# Mutating a nanobody against the bacterial UPF0102 protein BWY06_02922

The starting design is a 121-residue nanobody modelled against helices and strands of the bacterial UPF0102 protein BWY06_02922.

Target: MKRGRLGEELAAGHLMRAGWTLCARNWRAGRAGEIDIIAWDGDILVFVEVKTASTTRYGHPVTWVDARKQAQLAKLAELFVAQEDPVFSAMRFDVITIDAEKKPPAITHLVDAFRPDAAGRAG

Starting nanobody: QVQLQESGGGLEQPGGSLRLSCATSGVISSLKQLGWYRQAPGKQRELVATFTEGDSIVYADFVEGRFTISRDNAKNTVYLQMNGLRPEDTAVYYCHAVLDRGYRRPGEHYWGQGTQVTVSS

Backbone model:
């Protein structure tokens, strides 16, 4: 199993142990890109970016999802909503960082890592 | 609608083994999740092991390799083989399924009636 796939499996397990249900993994909107994990936290639809990195020295996990990536994820979420027409109470973007060099691997879950309108402010 | 029926619980000694079974009313492959939770007195229900999409399996950390989940699609049955039982494994074990509702809604949760597992000290 490639390192990136192991990170996604660890993230998925983390979410299910927290009582979430998975909606989709590696959901792709053609050339627009893909969302690593889409999951339900109750009625909240959550889009999750999974990062495998040793980032504790360089800042918070949010600093790794730059404005361009945030805009991409926001657009992918809009495409998912338009295409699949989900019924949700709220929508949220989370980041899960996996430090696979630790034993056991360290999982950091940043809830509400950025807001959907971050891409609009770039203008 | 999914109906779930557990069996196989009982009393065991530390280090012993039990095999739990859960018969389902539907085709297993149509479920988004199918597996086991447990609830000890005074504690919240917690995941033990479950099949997920793509036939992946998730185990809780406390399992530590002692339990193995398996299934028989022809019999619409999921199993939990429990080895190396400890007194802290004492709980009601519930079969649990999540029905796929597509992308539009959260999956719908279904629970069995539970089967008691007791490990003597």
């Amino acid at each position: 199993m490639k390192r990136g796939r192991l990170g996604e499996e660890l993230a998925a397990g983390h979410l299910m142990r927290a009582g979430w249900t998975l909606c989709a993994r590696n959901w792709r909107a053609g050339r627009a890109g893909e969302i690593d994990i889409i999951a339900w936290d109750g009625d909240i639809l959550v889009f999750v970016e999974v990062k495998t990195a040793s980032t504790t020295r360089y800042g918070h996990p949010v600093t790794w999802v730059d404005a361009r990536k945030q805009a991409q994820l926001a657009k992918l979420a809009e495409l998912f909503v338009a295409q699949e027409d989900p019924v949700f109470s709220a929508m949220r973007f989370d980041v899960i960082t996996i430090d696979a060099e630790k034993k056991p691997p360290a999982i950091t879950h940043l809830v509400d890592a950025f807001r959907p309108d971050a891409a609009g402010r770039a203008g | 609608q999914v109906q779930l029926q557990e069996s196989g619980g009982g009393l065991e000694q530390p280090g012993g083994s039990l095999r739990l079974s859960c018969a389902t009313s539907g085709v297993i492959s149509s479920l988004k999740q199918l597996g086991w939770y447990r609830q000890a007195p005074g504690k919240q229900r917690e995941l033990v092991a479950t099949f997920t999409e793509g036939d992946s399996i998730v185990y809780a950390d406390f399992v530590e390799g002692r339990f193995t989940i398996s299934r028989d699609n022809a019999k619409n049955t999921v199993y939990l083989q429990m080895n190396g039982l400890r007194p802290e494994d004492t709980a009601v074990y519930y079969c649990h399924a999540v029905l796929d509702r597509g992308y539009r809604r959260p999956g719908e949760h279904y629970w069995g009636q539970g089967t008691q597992v007791t490990v003597s000290s």

Numbering is sequential along each chain, not an antibody scheme, and residues belong to the nanobody unless marked as the target's. In CDR1, Lys32 hydrogen-bonds to the backbone of target Leu22. CDR2 rests on the helix carrying target Met16, while CDR3 spreads across target Thr21, Trp40, Phe80 and Val87.

All structures and binding outcomes here are computed, not measured. Each design is made from, and compared with, the best so far, called the reference.

## Design 1: Y103H/H109W

Q: In CDR3, Tyr103 lies against target Cys23, Ala24, Trp27, Phe80 and Glu84, while His109 grazes target Thr21. What does Y103H/H109W do to binding?

A: Predicted binding is greatly reduced, so the starting design stays. No reliable pose emerges. A smaller ring at 103 or crowding at 109 could be responsible.

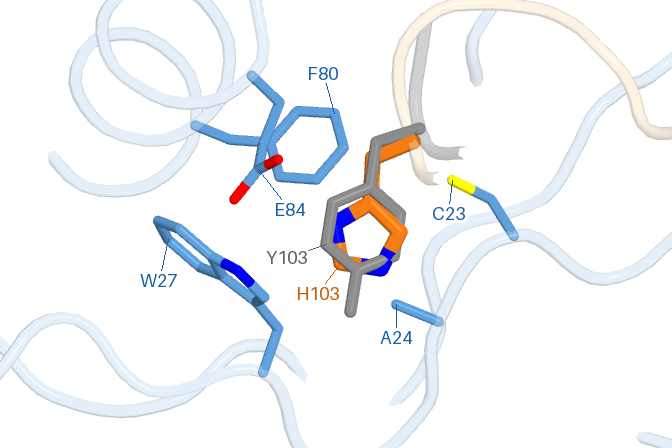
Y103H beside target Cys23, Trp27 and Phe80, with the old side chain gray, the new one orange and target residues blue. Dashes in these pictures mark polar contacts in a single prediction; only those that persist from model to model count as bonds in the text.

## Design 2: T52V

Q: Thr52 in CDR2 contacts target Met16. Does T52V loosen the nanobody's hold?

A: Yes, the predicted hold weakens, and the mutation is dropped. Val52 still meets target Met16, but Lys32 loses its bond to target Leu22. Removing the hydroxyl may subtly shift the loops.

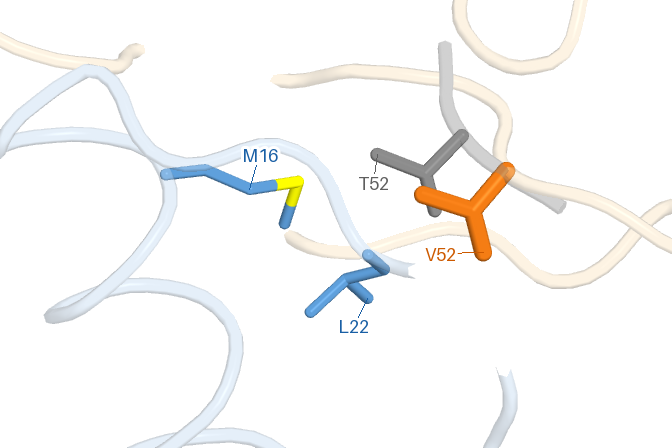
T52V with target Met16 and Leu22.

## Design 3: R105A

Q: Arg105 in CDR3 rests against target Val87. Is R105A likely to make the nanobody stickier?

A: No, it is predicted to be less sticky, so Arg105 stays. The variant's placement is uncertain, but the long side chain may supply packing or loop support that alanine cannot.

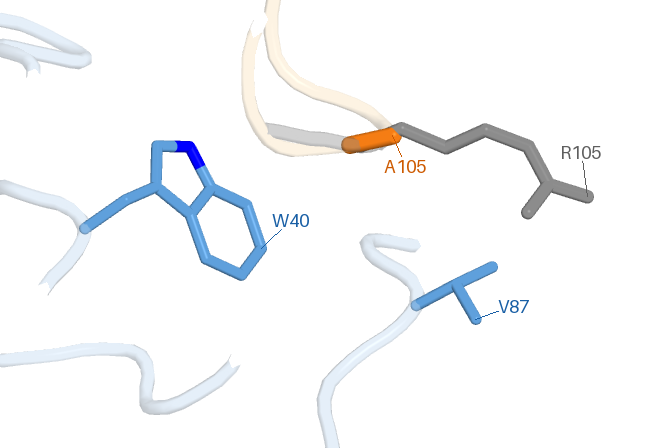
R105A with target Trp40 and Val87.

## Design 4: S56R/Y103K

Q: Ser56 in CDR2 only brushes target Glu9, and Tyr103 covers the patch around target Phe80. Is S56R/Y103K a stronger binder than the reference?

A: Yes, it is predicted to be stronger and becomes the reference. Arg56 forms a salt bridge with target Glu9, though it also lies against the like-charged target Arg25. Lys103 retains contact with target Cys23, Phe80 and Glu84.

Elsewhere, Tyr37 and His109 gain hydrogen bonds to the backbones of target Met16 and Gly19 respectively, and the Gly107 backbone bonds to target Thr21. The new charge pair plausibly helps, but neither mutation is tested alone.

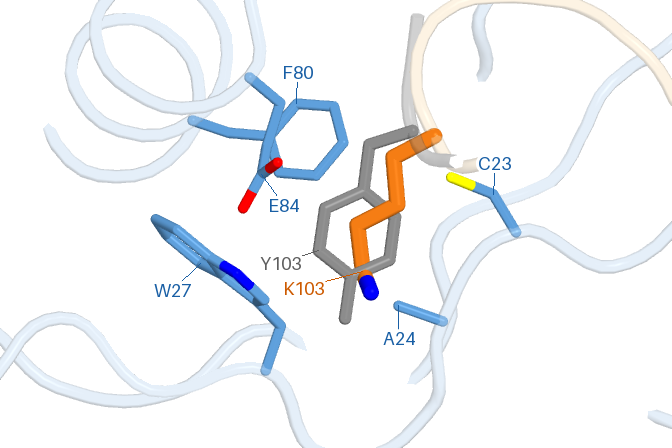
Y103K with target Cys23, Phe80 and Glu84.

## Design 5: K32D/K103Y/R104K/H109N

Q: Lys32 and His109 bond to the target backbone, Lys103 touches the patch around target Phe80, and Arg104 pairs with target Asp85. Is K32D/K103Y/R104K/H109N positive, negative or null for affinity?

A: Strongly negative in the prediction, so the reference stands. Asp32 has no stable contact, and Asn109 loses the bond to target Gly19. Tyr103 still covers its patch and Lys104 preserves arginine's interactions, which points to 32 and 109 as the likelier causes.

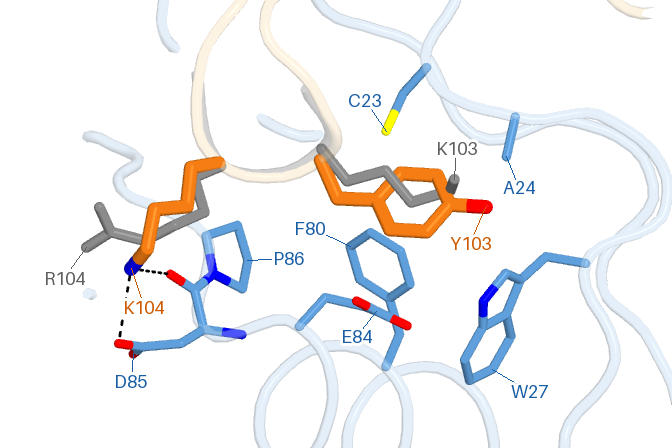
K103Y/R104K with target Phe80, Glu84 and Asp85.

## Design 6: P106V

Q: Pro106 in CDR3 sits against target Trp40. What is the binding consequence of P106V?

A: Computed binding falls sharply, and Pro106 is kept. The variant cannot be placed with confidence. Proline probably both shapes the loop and presents a ring suited to the tryptophan surface.

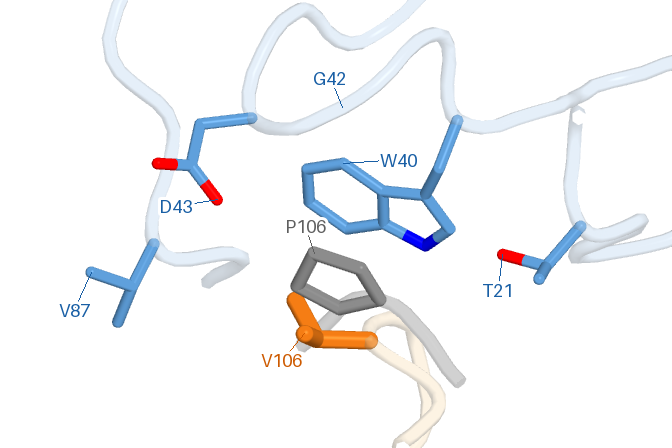
P106V laid onto the reference pose, near target Trp40, Asp43 and Val87.

## Design 7: V58M

Q: Val58 in CDR2 now only skims target Gly13, Met16 and Arg17. Does V58M reduce the hold on the target?

A: No, the predicted hold becomes firmer, making this the reference. Met58 settles against target Gly13 and Met16, although Arg56 stops packing against target Arg25. The longer nonpolar side chain probably fills the space that glycine leaves on the helix surface.

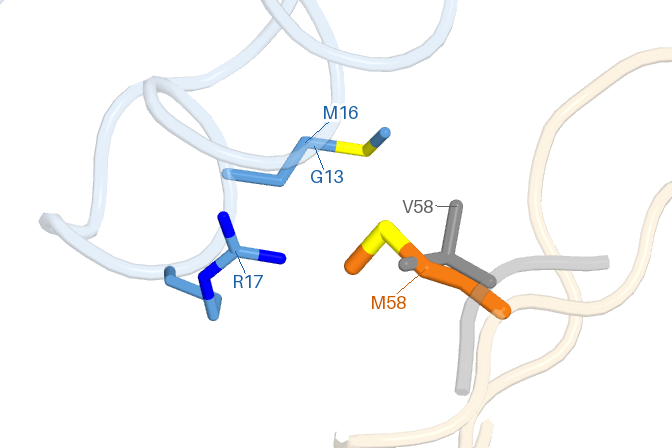
V58M with target Gly13, Met16 and Arg17.

## Design 8: M58V/L99E/K103P/R104K

Q: Met58 contacts target Gly13 and Met16, Leu99 has no stable partner, and Lys103 and Arg104 meet target Glu84 and Asp85. Should M58V/L99E/K103P/R104K be stickier?

A: No, it is predicted to be far less sticky and is discarded. Without a dependable pose, the cause is unclear. Val58 undoes a favorable change, and a new charge at 99 might disturb CDR3.

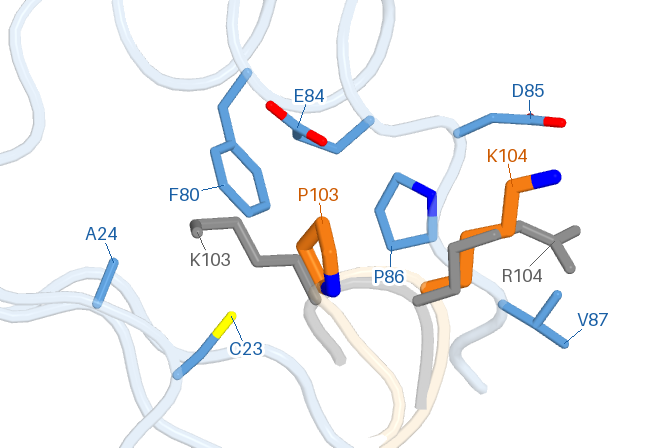
K103P/R104K with target Glu84, Asp85 and Val87.

## Design 9: T52W/M58W/K103P/R104K

Q: Thr52 and Met58 both touch target Met16, Lys103 reaches target Cys23, Phe80 and Glu84, and Arg104 salt-bridges target Asp85. Does T52W/M58W/K103P/R104K bind more strongly than the reference?

A: Yes, modelled binding is stronger, and this becomes the reference. Trp52 spans target Glu9, Ala12, Met16, Leu22 and Arg25. Trp58 covers target Gly13, Met16 and Arg17, and framework Leu47 also reaches target Met16.

Pro103 touches only target Glu84, while Lys104 loses the salt bridge but keeps a backbone hydrogen bond to target Val87. Broad aromatic packing on the helix may outweigh the thinner CDR3 contacts, though no mutation is isolated.

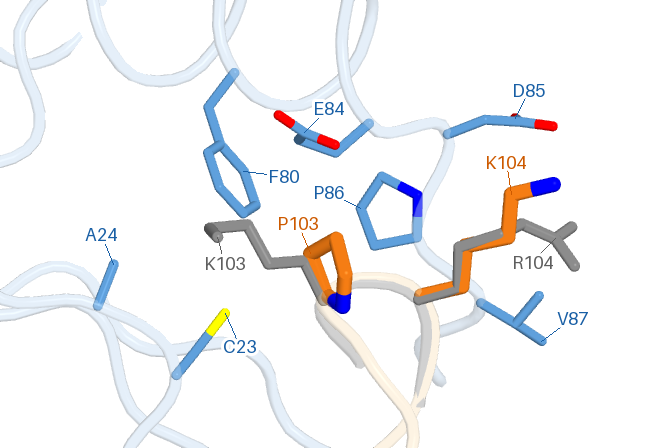
K103P/R104K with target Phe80, Glu84, Asp85 and Val87.

## Design 10: W58D/G107L

Q: Trp58 covers the helix around target Met16, and the Gly107 backbone bonds to target Thr21. How does W58D/G107L rate for affinity?

A: The predicted effect is strongly negative, and neither mutation is kept. No convincing pose is found. Aspartate probably suits the nonpolar patch poorly, and leucine may crowd CDR3.

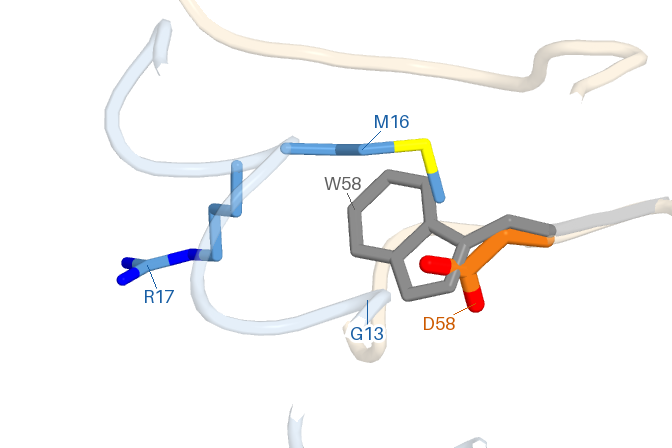
W58D laid onto the reference pose, with target Gly13, Met16 and Arg17.

## Design 11: Q33I

Q: Gln33 in CDR1 lies against target Met16. How does Q33I affect binding?

A: Predicted binding is much reduced, so Gln33 stays. Ile33 still touches target Met16, but Leu47 loses that contact and Trp52 loses target Arg25. The branched side chain may unsettle neighboring packing.

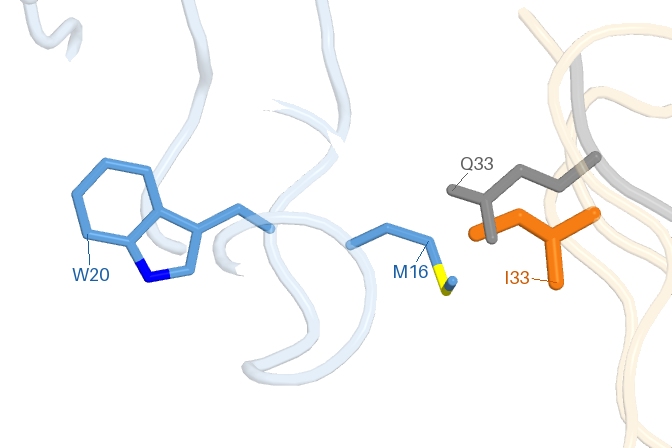
Q33I with target Met16 and Trp20.

## Design 12: K32L/G107N

Q: Lys32 bonds to the backbone of target Leu22, and Gly107 to target Thr21. Does K32L/G107N weaken the hold?

A: No, the computed hold is about the same, and the reference stays. Leu32 hardly reaches target Leu22, but Asn107 hydrogen-bonds to that residue's backbone and to target Thr21. Pro106 also gains contact with target Asp43. The new bonding may compensate for the loss of lysine's.

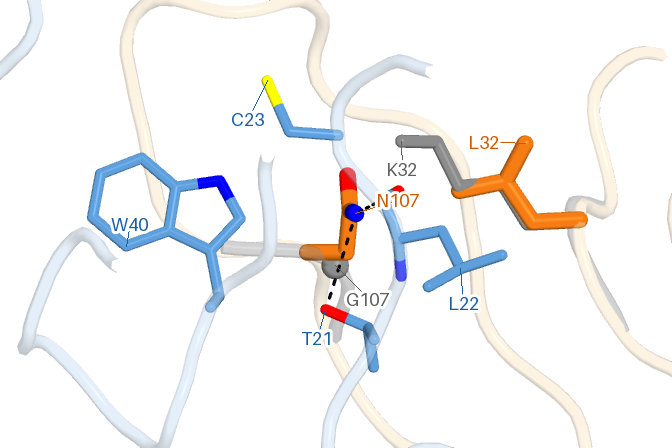
K32L/G107N with target Thr21 and Leu22.

## Design 13: R105K

Q: Arg105 now hydrogen-bonds through its backbone to target Trp40. Is R105K likely to add stickiness?

A: No, predicted stickiness is essentially unchanged, and Arg105 is retained. Lys105 makes the same backbone bond, so another long, positive side chain appears to serve equally well.

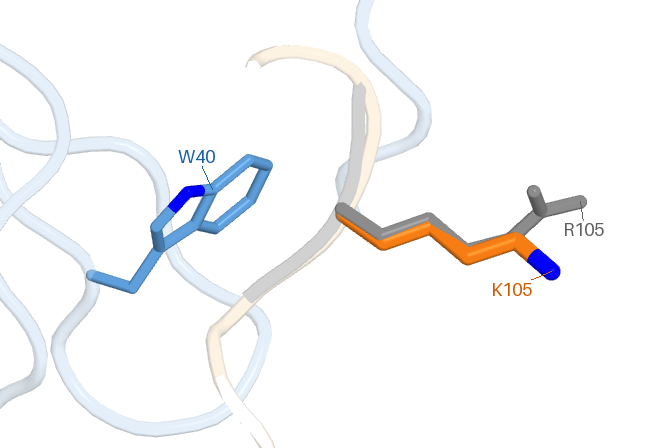
R105K with target Trp40.

## Design 14: T50A/W52Y/K104Y/R105L

Q: Thr50 in CDR2 grazes target Met16, Trp52 packs broadly around it, and the backbones of Lys104 and Arg105 bond to target Val87 and Trp40. Is T50A/W52Y/K104Y/R105L a stronger binder?

A: No, it is predicted to be far weaker and is set aside. The pose is too uncertain for contacts to explain this. Removing two positive charges near target Glu84 and Asp85 is one possible cause.

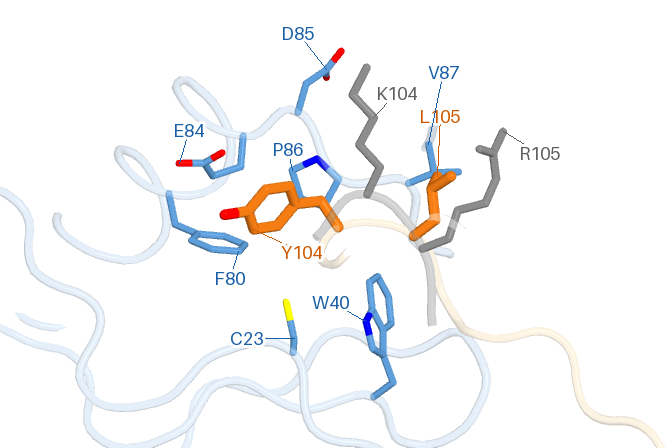
K104Y/R105L with target Trp40, Glu84, Asp85 and Val87.

## Design 15: W52Y/P103Y

Q: Trp52 reaches from target Glu9 across Met16 to Arg25, while Pro103 meets only target Glu84. Is W52Y/P103Y positive, negative or null for affinity?

A: Roughly null by prediction, so the reference stands. Tyr52 hydrogen-bonds to target Glu9 and contacts target Met16 and Leu22. Tyr103 regains its original patch, and Lys104 salt-bridges target Asp85 and touches target Val87. Gains in CDR3 may balance narrower packing at 52.

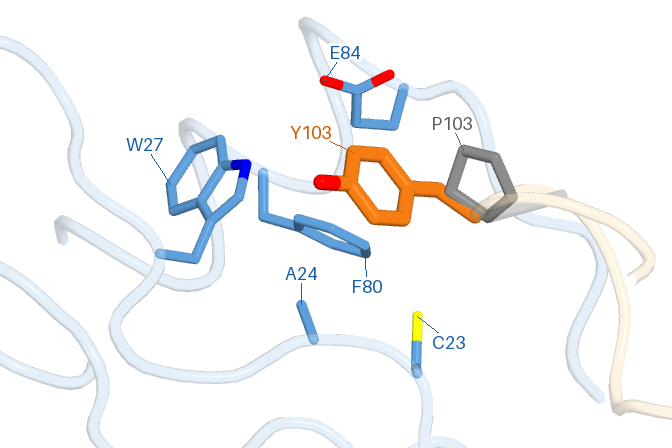
P103Y with target Cys23, Trp27, Phe80 and Glu84.

## The best design and what the target wants

Design 9 is the best overall, with far better predicted binding than the start, from which it differs by T52W/S56R/V58W/Y103P/R104K.

Final nanobody: QVQLQESGGGLEQPGGSLRLSCATSGVISSLKQLGWYRQAPGKQRELVATFWEGDRIWYADFVEGRFTISRDNAKNTVYLQMNGLRPEDTAVYYCHAVLDRGPKRPGEHYWGQGTQVTVSS

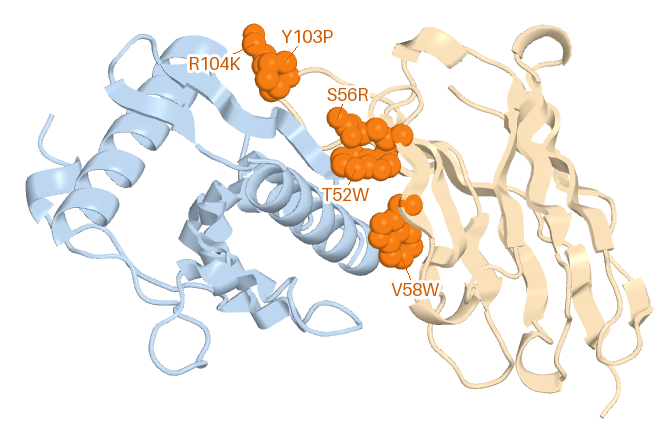
The final complex, with the target pale blue, the nanobody pale orange and side chains that differ from the start as orange spheres.

The predictions favor large CDR2 side chains around target Met16: an aromatic ring at 52, and methionine or tryptophan at 58. Only V58M shows a gain in isolation. Gln33 and Leu47 complete this patch, while Arg56 and Glu53 form salt bridges with target Glu9 and Arg25 respectively.

In CDR3, they favor Pro106 against target Trp40 and long, positive residues at 104 and 105. Hydrogen bonds involving backbone atoms link positions 104, 105, 107 and 109 to the target. Position 103 is more tolerant, with tyrosine, lysine and proline all appearing in well-ranked designs. A hydrogen bond to the backbone of target Leu22, from Lys32 or Asn107, also seems worth keeping.

The predictions argue against valine at 52 or 106, isoleucine at 33 and alanine at 105. Aspartate at 32 or 58 and replacing His109 also look unfavorable, though these are seen only alongside other mutations.